# Side-chain choices in a nanobody against an M48 metallopeptidase

The target was an M48 family metallopeptidase from Moraxellaceae, possibly a single domain of it.

Target sequence: MPSLLSQWQPKVGKKAAAIRLRQMSSRWGSCNTLSEKITLNTHLASYPLGCLAYVLVHELCHLYHANHSANFWKSVENAMPDYKYWHDLLK

Starting nanobody, numbered sequentially along the chain: QVQLQESGGGLVQAGGSLRLSCAASGNKYDLLFMGWYRQAPGKEREFVAAISWGGSTNYADSVKGRFTISRDNAKNTVYLQMNSLKPEDTAVYYCASLLGTYWGQGTQVTVSS

All structures and binding effects described here came from computation, and none was measured.

## The loops facing the A45 helix

The first variant combined Y29R and F33P in CDR1 with L98F in CDR3. In the starting binder, which served as the current lead, Y29 rested against target T42, and F33 lay in a hydrophobic patch formed by target L21, L44, A45, L49 and L52. Binder L98 made a backbone hydrogen bond with target L4. These mutations probably left the nanobody binding less tightly, and it could no longer be placed reliably on the target. Proline lacks both the broad aromatic face and the backbone NH of phenylalanine, which made F33P a plausible cause, although the mutations could not be separated.

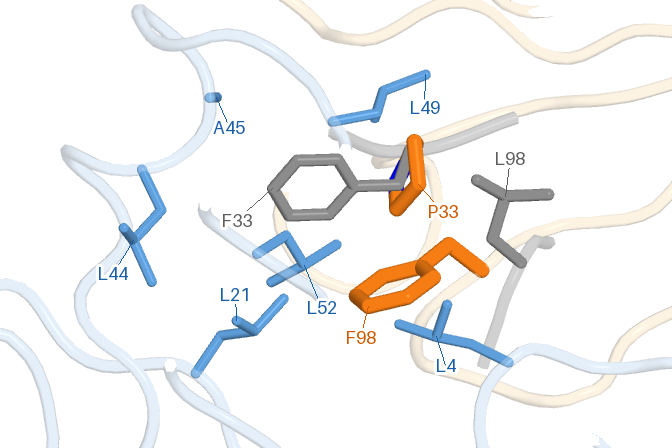
F33P and L98F laid onto the earlier design's pose, with old side chains in gray, new ones in orange and target L4, L21, L44, A45, L49 and L52 in blue. These views use one predicted model apiece and draw its polar contacts as dashes; the description keeps to bonds found in a majority of the models.

The next variant paired Y29L with S52N and W53R in CDR2. Binder Y29 had contacted target T42, while S52 sat against target A45 and hydrogen-bonded to its backbone. Binder W53 only grazed A45. The change was predicted to hurt binding, and no dependable binding geometry emerged. Asparagine is longer than serine and may have fitted poorly so close to the target backbone, but either companion mutation could have contributed.

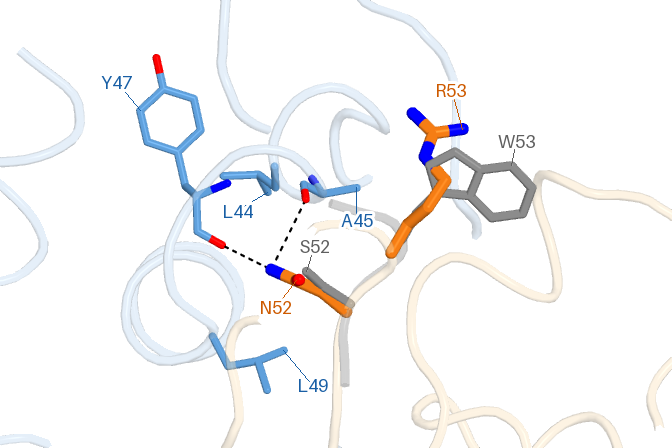
S52N and W53R near target L44, A45, Y47 and L49.

W53Y was then tested alone, replacing the ring that brushed target A45 with a smaller aromatic. After this mutation, the binder was expected to hold the target about as tightly as the current lead did, and the lead was kept. Y53 made equally little contact with A45, and elsewhere binder W103 came to rest on target P2. Position 53 apparently lay at the margin, where either ring would serve.

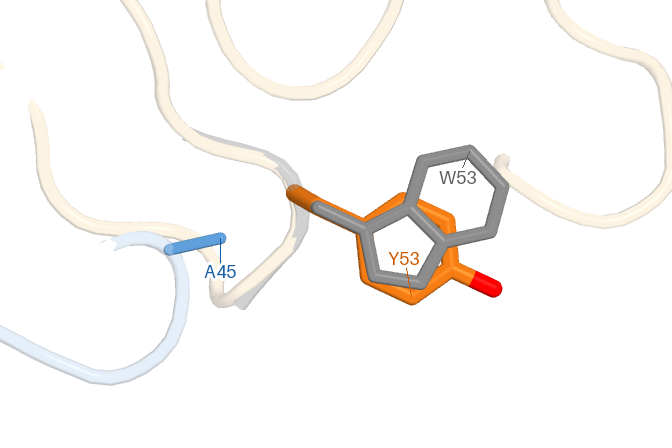
W53Y beside target A45.

Y29I, S52Y and G100N came next. They altered the binder's contact with target T42, its hydrogen bond to target A45, and a CDR3 glycine that skimmed target S3. This variant was expected to bind less avidly than the current lead, and its position on the target was uncertain. Tyrosine retains a hydroxyl but carries it much farther from the backbone than serine does, so it may have crowded the A45 site. That remained only one possible explanation.

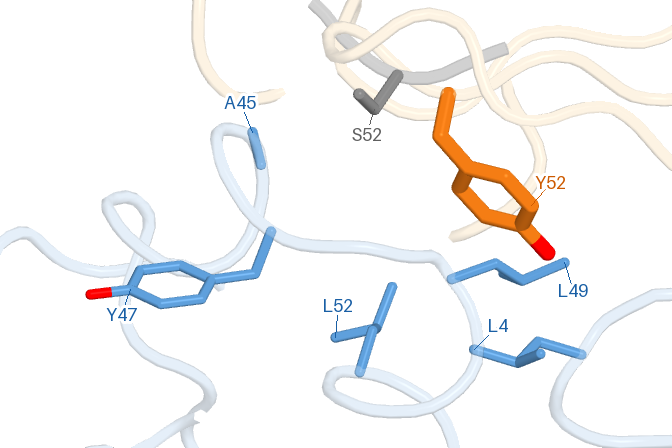
S52Y with target L4, A45, Y47, L49 and L52.

A50T, I51F and S52G changed a continuous stretch of CDR2. Binder A50 and I51 had only marginal contact with target L49, whereas S52 supplied the hydrogen bond to target A45. For this combination, predicted binding was lower, and the model gave no trustworthy complex. Glycine removed the serine hydroxyl and added flexibility, while the larger neighbors may have distorted the base of the loop.

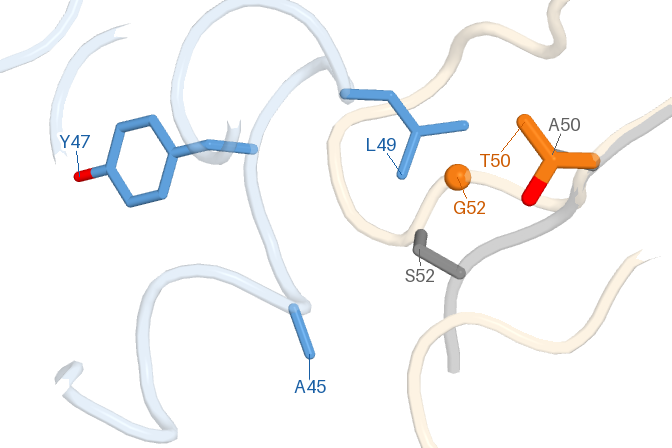
S52G and A50T laid onto the earlier design's pose, with target A45, Y47 and L49.

## The hydrophobic patch and its rim

Another variant carried Y29P, L98R and L99D. Binder Y29 had touched target T42, L98 had paired its backbone with target L4, and L99 had nestled against target L4 and L21. Together the mutations probably weakened binding, and they left the docking unresolved. Charged groups are costly to strip of water, and leucines offer them nothing in return. The new CDR3 charges were therefore likely suspects, though proline could also have bent CDR1.

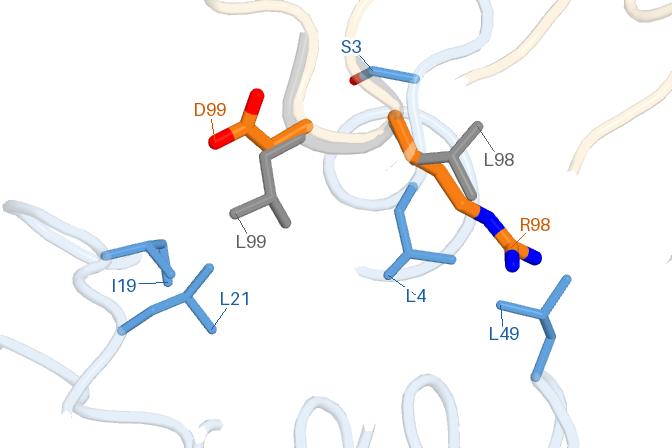
L99D and L98R laid onto the earlier design's pose, with target S3, L4, I19, L21 and L49.

F33R altered only the binder ring seated among target L21, L44, A45, L49 and L52. The change was computed to harm binding, and no reliable arrangement of the two proteins was found. Here the loss could be assigned to a single position. Arginine probably suffered from bringing a charge into a nonpolar hollow while giving up the flat ring that had filled it.

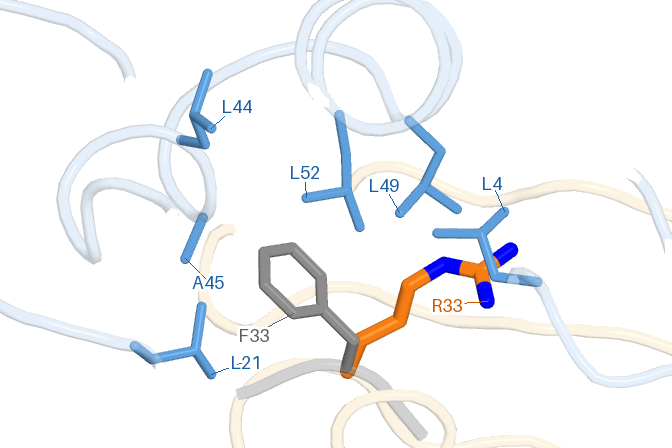
F33R laid onto the earlier design's pose, among target L4, L21, L44, A45, L49 and L52.

T57Y enlarged a CDR2 residue that had scarcely reached target L49. With it, the binder's modelled grip was about the same as that of the current lead, which stayed in place. Y57 remained just as peripheral, although binder S56 gained a hydrogen bond to the backbone of target Y47. The added ring presumably did little because it found no more surface to cover.

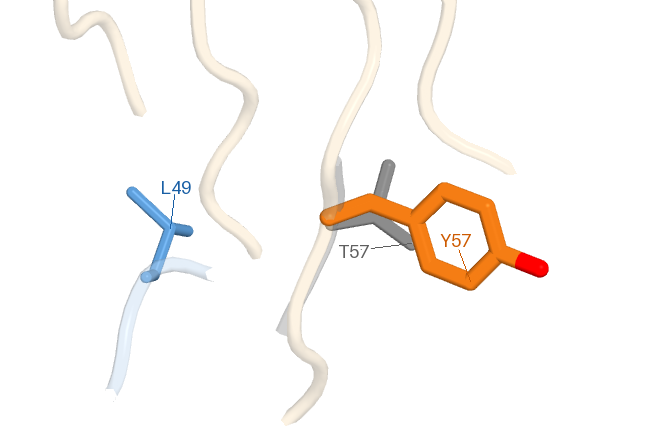
T57Y near target L49.

## CDR3 and the target's N-terminal segment

W53Y returned alongside N58D and L98Y. Binder W53 and N58 lay at the fringe, by target A45 and L49 respectively, and L98 engaged target L4 mainly through its backbone. This variant was expected to bind far more avidly, and it became the current lead with all three mutations.

Y53 and D58 stayed at the fringe. Y98 kept the backbone hydrogen bond and also laid its side chain against target L4, L49 and L52, bridging the N-terminal helix and the patch occupied by binder F33. Those contacts, and the neutrality of W53Y alone, suggested a role for L98Y, although this variant could not exclude a contribution from N58D.

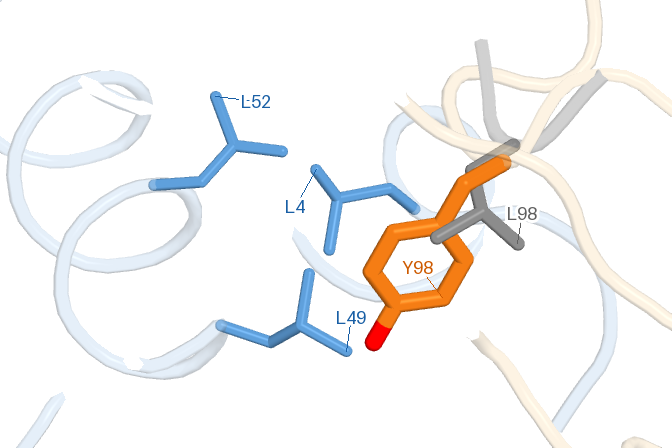
L98Y with target L4, L49 and L52.

Y29D, S52N and Y98I were introduced into the new lead. There, binder Y29 lay against target L21, R22 and T42 and hydrogen-bonded to Q23. Binder S52 still bonded to target A45, and Y98 spanned target L4, L49 and L52. For this set, predicted binding fell.

D29 retained only faint contact with L21 and T42, while N52 bonded to the backbones of target A45 and Y47. I98 still touched L4 but lost the backbone hydrogen bond and the packing with L49 and L52, and binder L99 shifted from target L4 to R20. A short, β-branched side chain seemed a poor substitute for the ring at 98, but it was not necessarily the only cause.

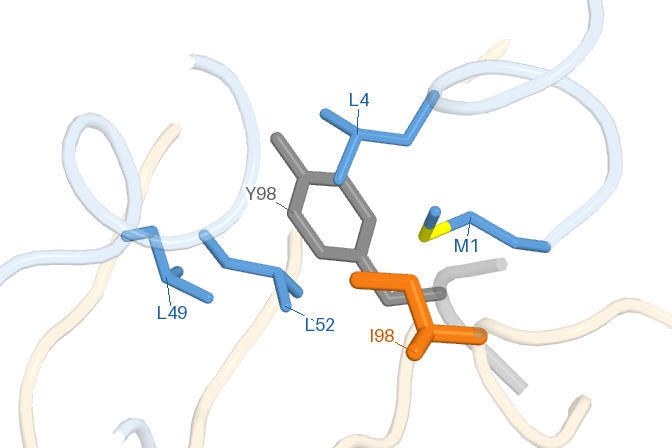
Y98I with target M1, L4, L49 and L52.

G100L added a side chain to the CDR3 glycine that skimmed target S3. It probably left the nanobody binding just as tightly, and it was not adopted. L100 reached target I19, and binder L99 picked up target L40. However, binder Y29 lost target R22 and framework Y37 lost its packing with target S3, so gains and losses may have cancelled.

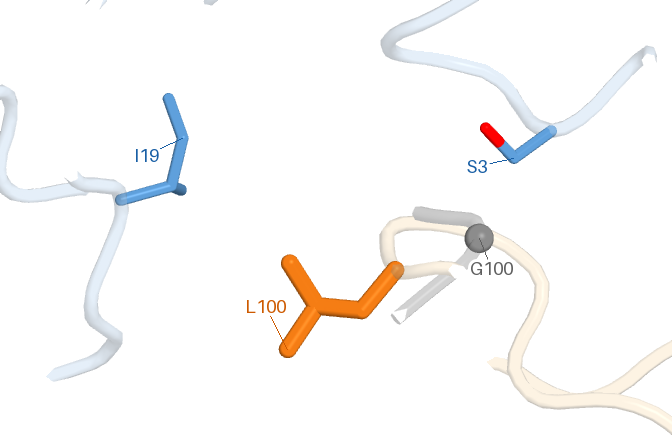
G100L with target S3 and I19.

Y98L restored the original leucine in place of the tyrosine that contacted target L4, L49 and L52. The reversal was predicted to hurt binding. L98 only brushed target S3, L4 and L49, and the backbone hydrogen bond disappeared. Binder Y29 also lost target R22, and new contacts from binder L99 to target L52 and binder W103 to target M1 did not compensate. This variant isolated the value of Y98, whose ring probably spanned a gap that leucine could not.

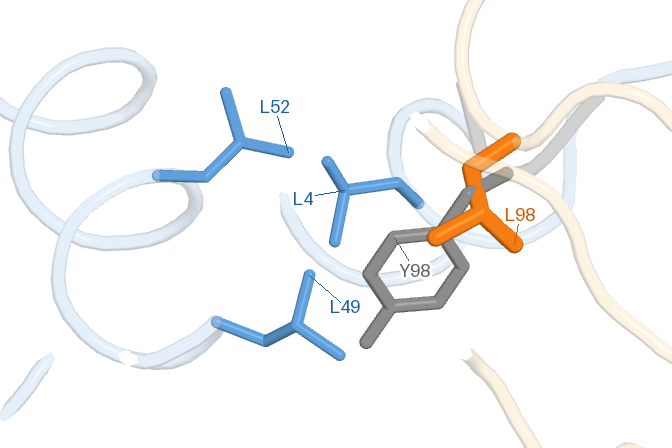
Y98L with target L4, L49 and L52.

## The CDR2 turn

Y53L and G54Q were combined with G100L. Binder Y53 and G100 had lightly touched target A45 and S3 respectively, while G54 formed a backbone-to-backbone hydrogen bond with A45. After these mutations, the binder was expected to hold the target more loosely than the current lead did.

L53 remained marginal, L100 again reached target I19, and Q54 leaned on target A45 and S46 without the backbone bond. Among other shifts, binder S56 exchanged its hydrogen bond to target L49 for one to target Y47, and binder Y37 lost target S3. Glycine can adopt backbone angles that strain other residues, so G54Q may have reshaped the turn, although Y53L was never tested alone.

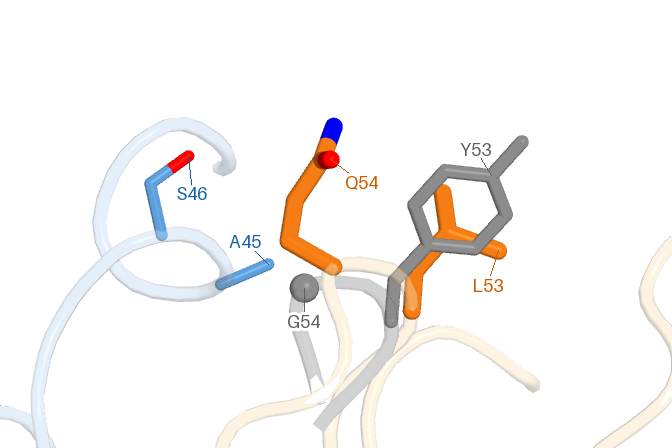
G54Q and Y53L beside target A45 and S46.

S52N was next examined by itself, replacing the binder serine that touched target A45 and bonded to its backbone. The variant was expected to bind less avidly than the current lead. N52 hydrogen-bonded to the backbones of both target A45 and Y47, and binder L99 gained target L40, but binder S56 lost its bond to target L49. The longer amide probably displaced the rest of the turn. An added hydrogen bond has to be judged by its effect on the whole loop.

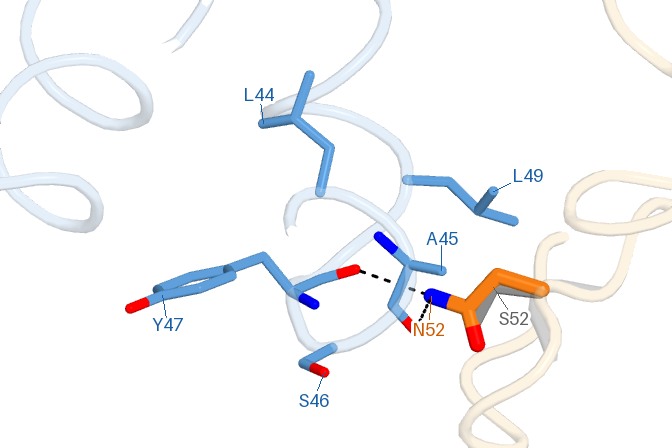
S52N with target L44, A45, S46, Y47 and L49.

## Around the I19–L21 strand

Y29D was then joined by L99V and T101D. Binder Y29 had contacted target L21, R22, Q23 and T42. Binder L99 had lain against target L4 and L21 with a backbone hydrogen bond to L5, which binder T101 only just reached. For this combination, predicted binding was higher, and all three mutations passed into the current lead.

D29 kept only T42, while V99 settled against target I19, L21 and L52. D101 lay against target M1 and P2 and hydrogen-bonded to the M1 backbone. Binder Y37 gave up P2 but gained a hydrogen bond to target S3, and Y98 gained one to target Q7. The smaller valine may have let CDR3 reseat, and aspartate may have suited the exposed backbone at the start of the target chain. No single mutation could be credited, but the wider contacts of Y29 were evidently dispensable in this setting.

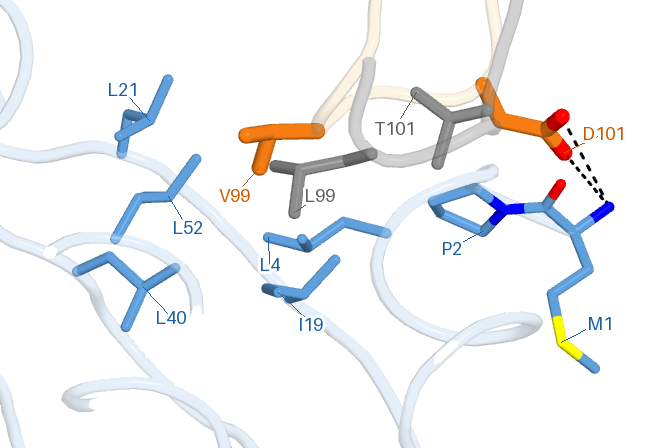
L99V and T101D with target M1, P2, L4, I19, L21, L40 and L52.

G100L was tried on this lead, where the binder glycine lightly touched target P2 and S3. The mutation probably tightened binding, and it was carried forward. L100 now covered both target I19 and L21, although binder Y98 lost its bond to target Q7 and binder D101 lost its packing against target M1. The same mutation had been neutral beside L99 and T101. Its new neighbors may have given leucine better access to the strand, showing why a neutral mutation can deserve another test once its surroundings change.

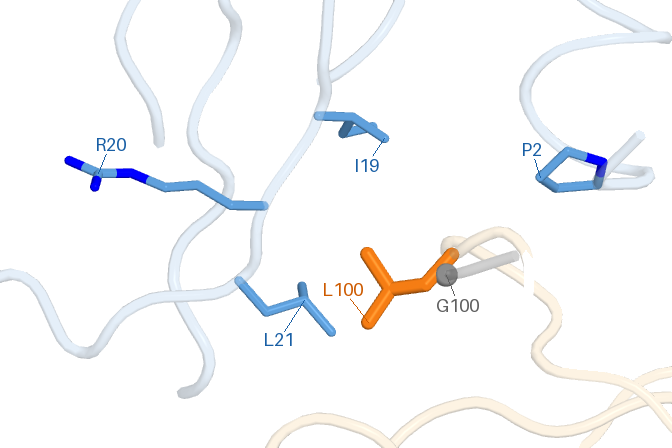
G100L with target P2, I19, R20 and L21.

F33N placed a small amide where the binder's ring met target L21, L44, A45, L49 and L52. The change was predicted to hurt binding severely, and the variant could not be docked with any certainty. Asparagine is uncharged, so charge alone could not explain the sensitivity of this position. The results with proline, arginine and asparagine were all consistent with a need for a large, nonpolar side chain.

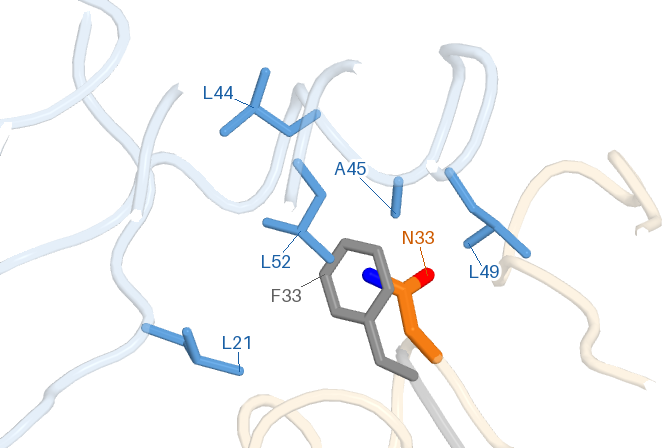
F33N among target L21, L44, A45, L49 and L52.

## What the target wants from a binder

The best design overall carried Y29D, W53Y, N58D, L98Y, L99V, G100L and T101D. It was predicted to bind far more tightly than the starting nanobody, with a confidently modelled interface.

Final sequence: QVQLQESGGGLVQAGGSLRLSCAASGNKDDLLFMGWYRQAPGKEREFVAAISYGGSTDYADSVKGRFTISRDNAKNTVYLQMNSLKPEDTAVYYCASYVLDYWGQGTQVTVSS

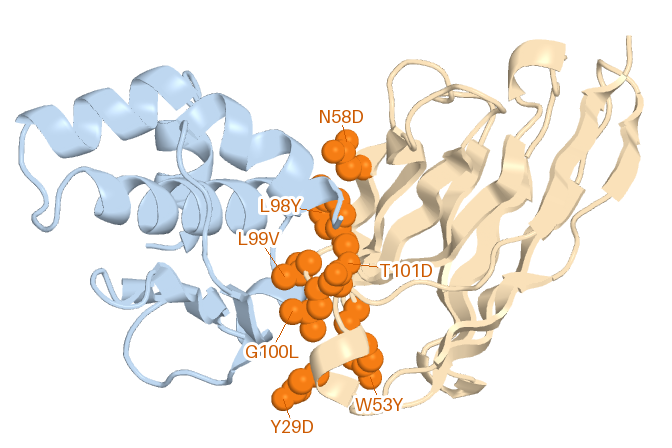
The whole final complex, with the target in pale blue, the binder in pale orange and side chains that differ from the start as orange spheres.

The predictions favored a hydrophobic core built around two aromatic binder residues. F33 filled the patch of target L21, L44, A45, L49 and L52, and Y98 linked that patch to target L4 while keeping a backbone hydrogen bond. Beside them, aliphatic side chains suited target I19 and L21, with a compact valine at binder position 99 and a leucine at 100 that helped only in the later background.

Around this core, the predictions favored small residues able to approach the target backbone: binder S52 and G54 at target A45, and binder S56 at target L49. Binder D101 and framework Y37 bonded to the target backbone at M1 and S3, though their individual worth was not established. Binder positions 53 and 57 tolerated tyrosine without benefit, and aspartate was accommodated at the peripheral positions 29 and 58.

The predictions argued against polar or charged replacements for binder F33, aliphatic replacements for Y98 and a longer side chain at 52. On the weaker evidence of combined mutations, they also disfavored replacing G54 or placing charges at 98 and 99, where the target offered mostly leucines.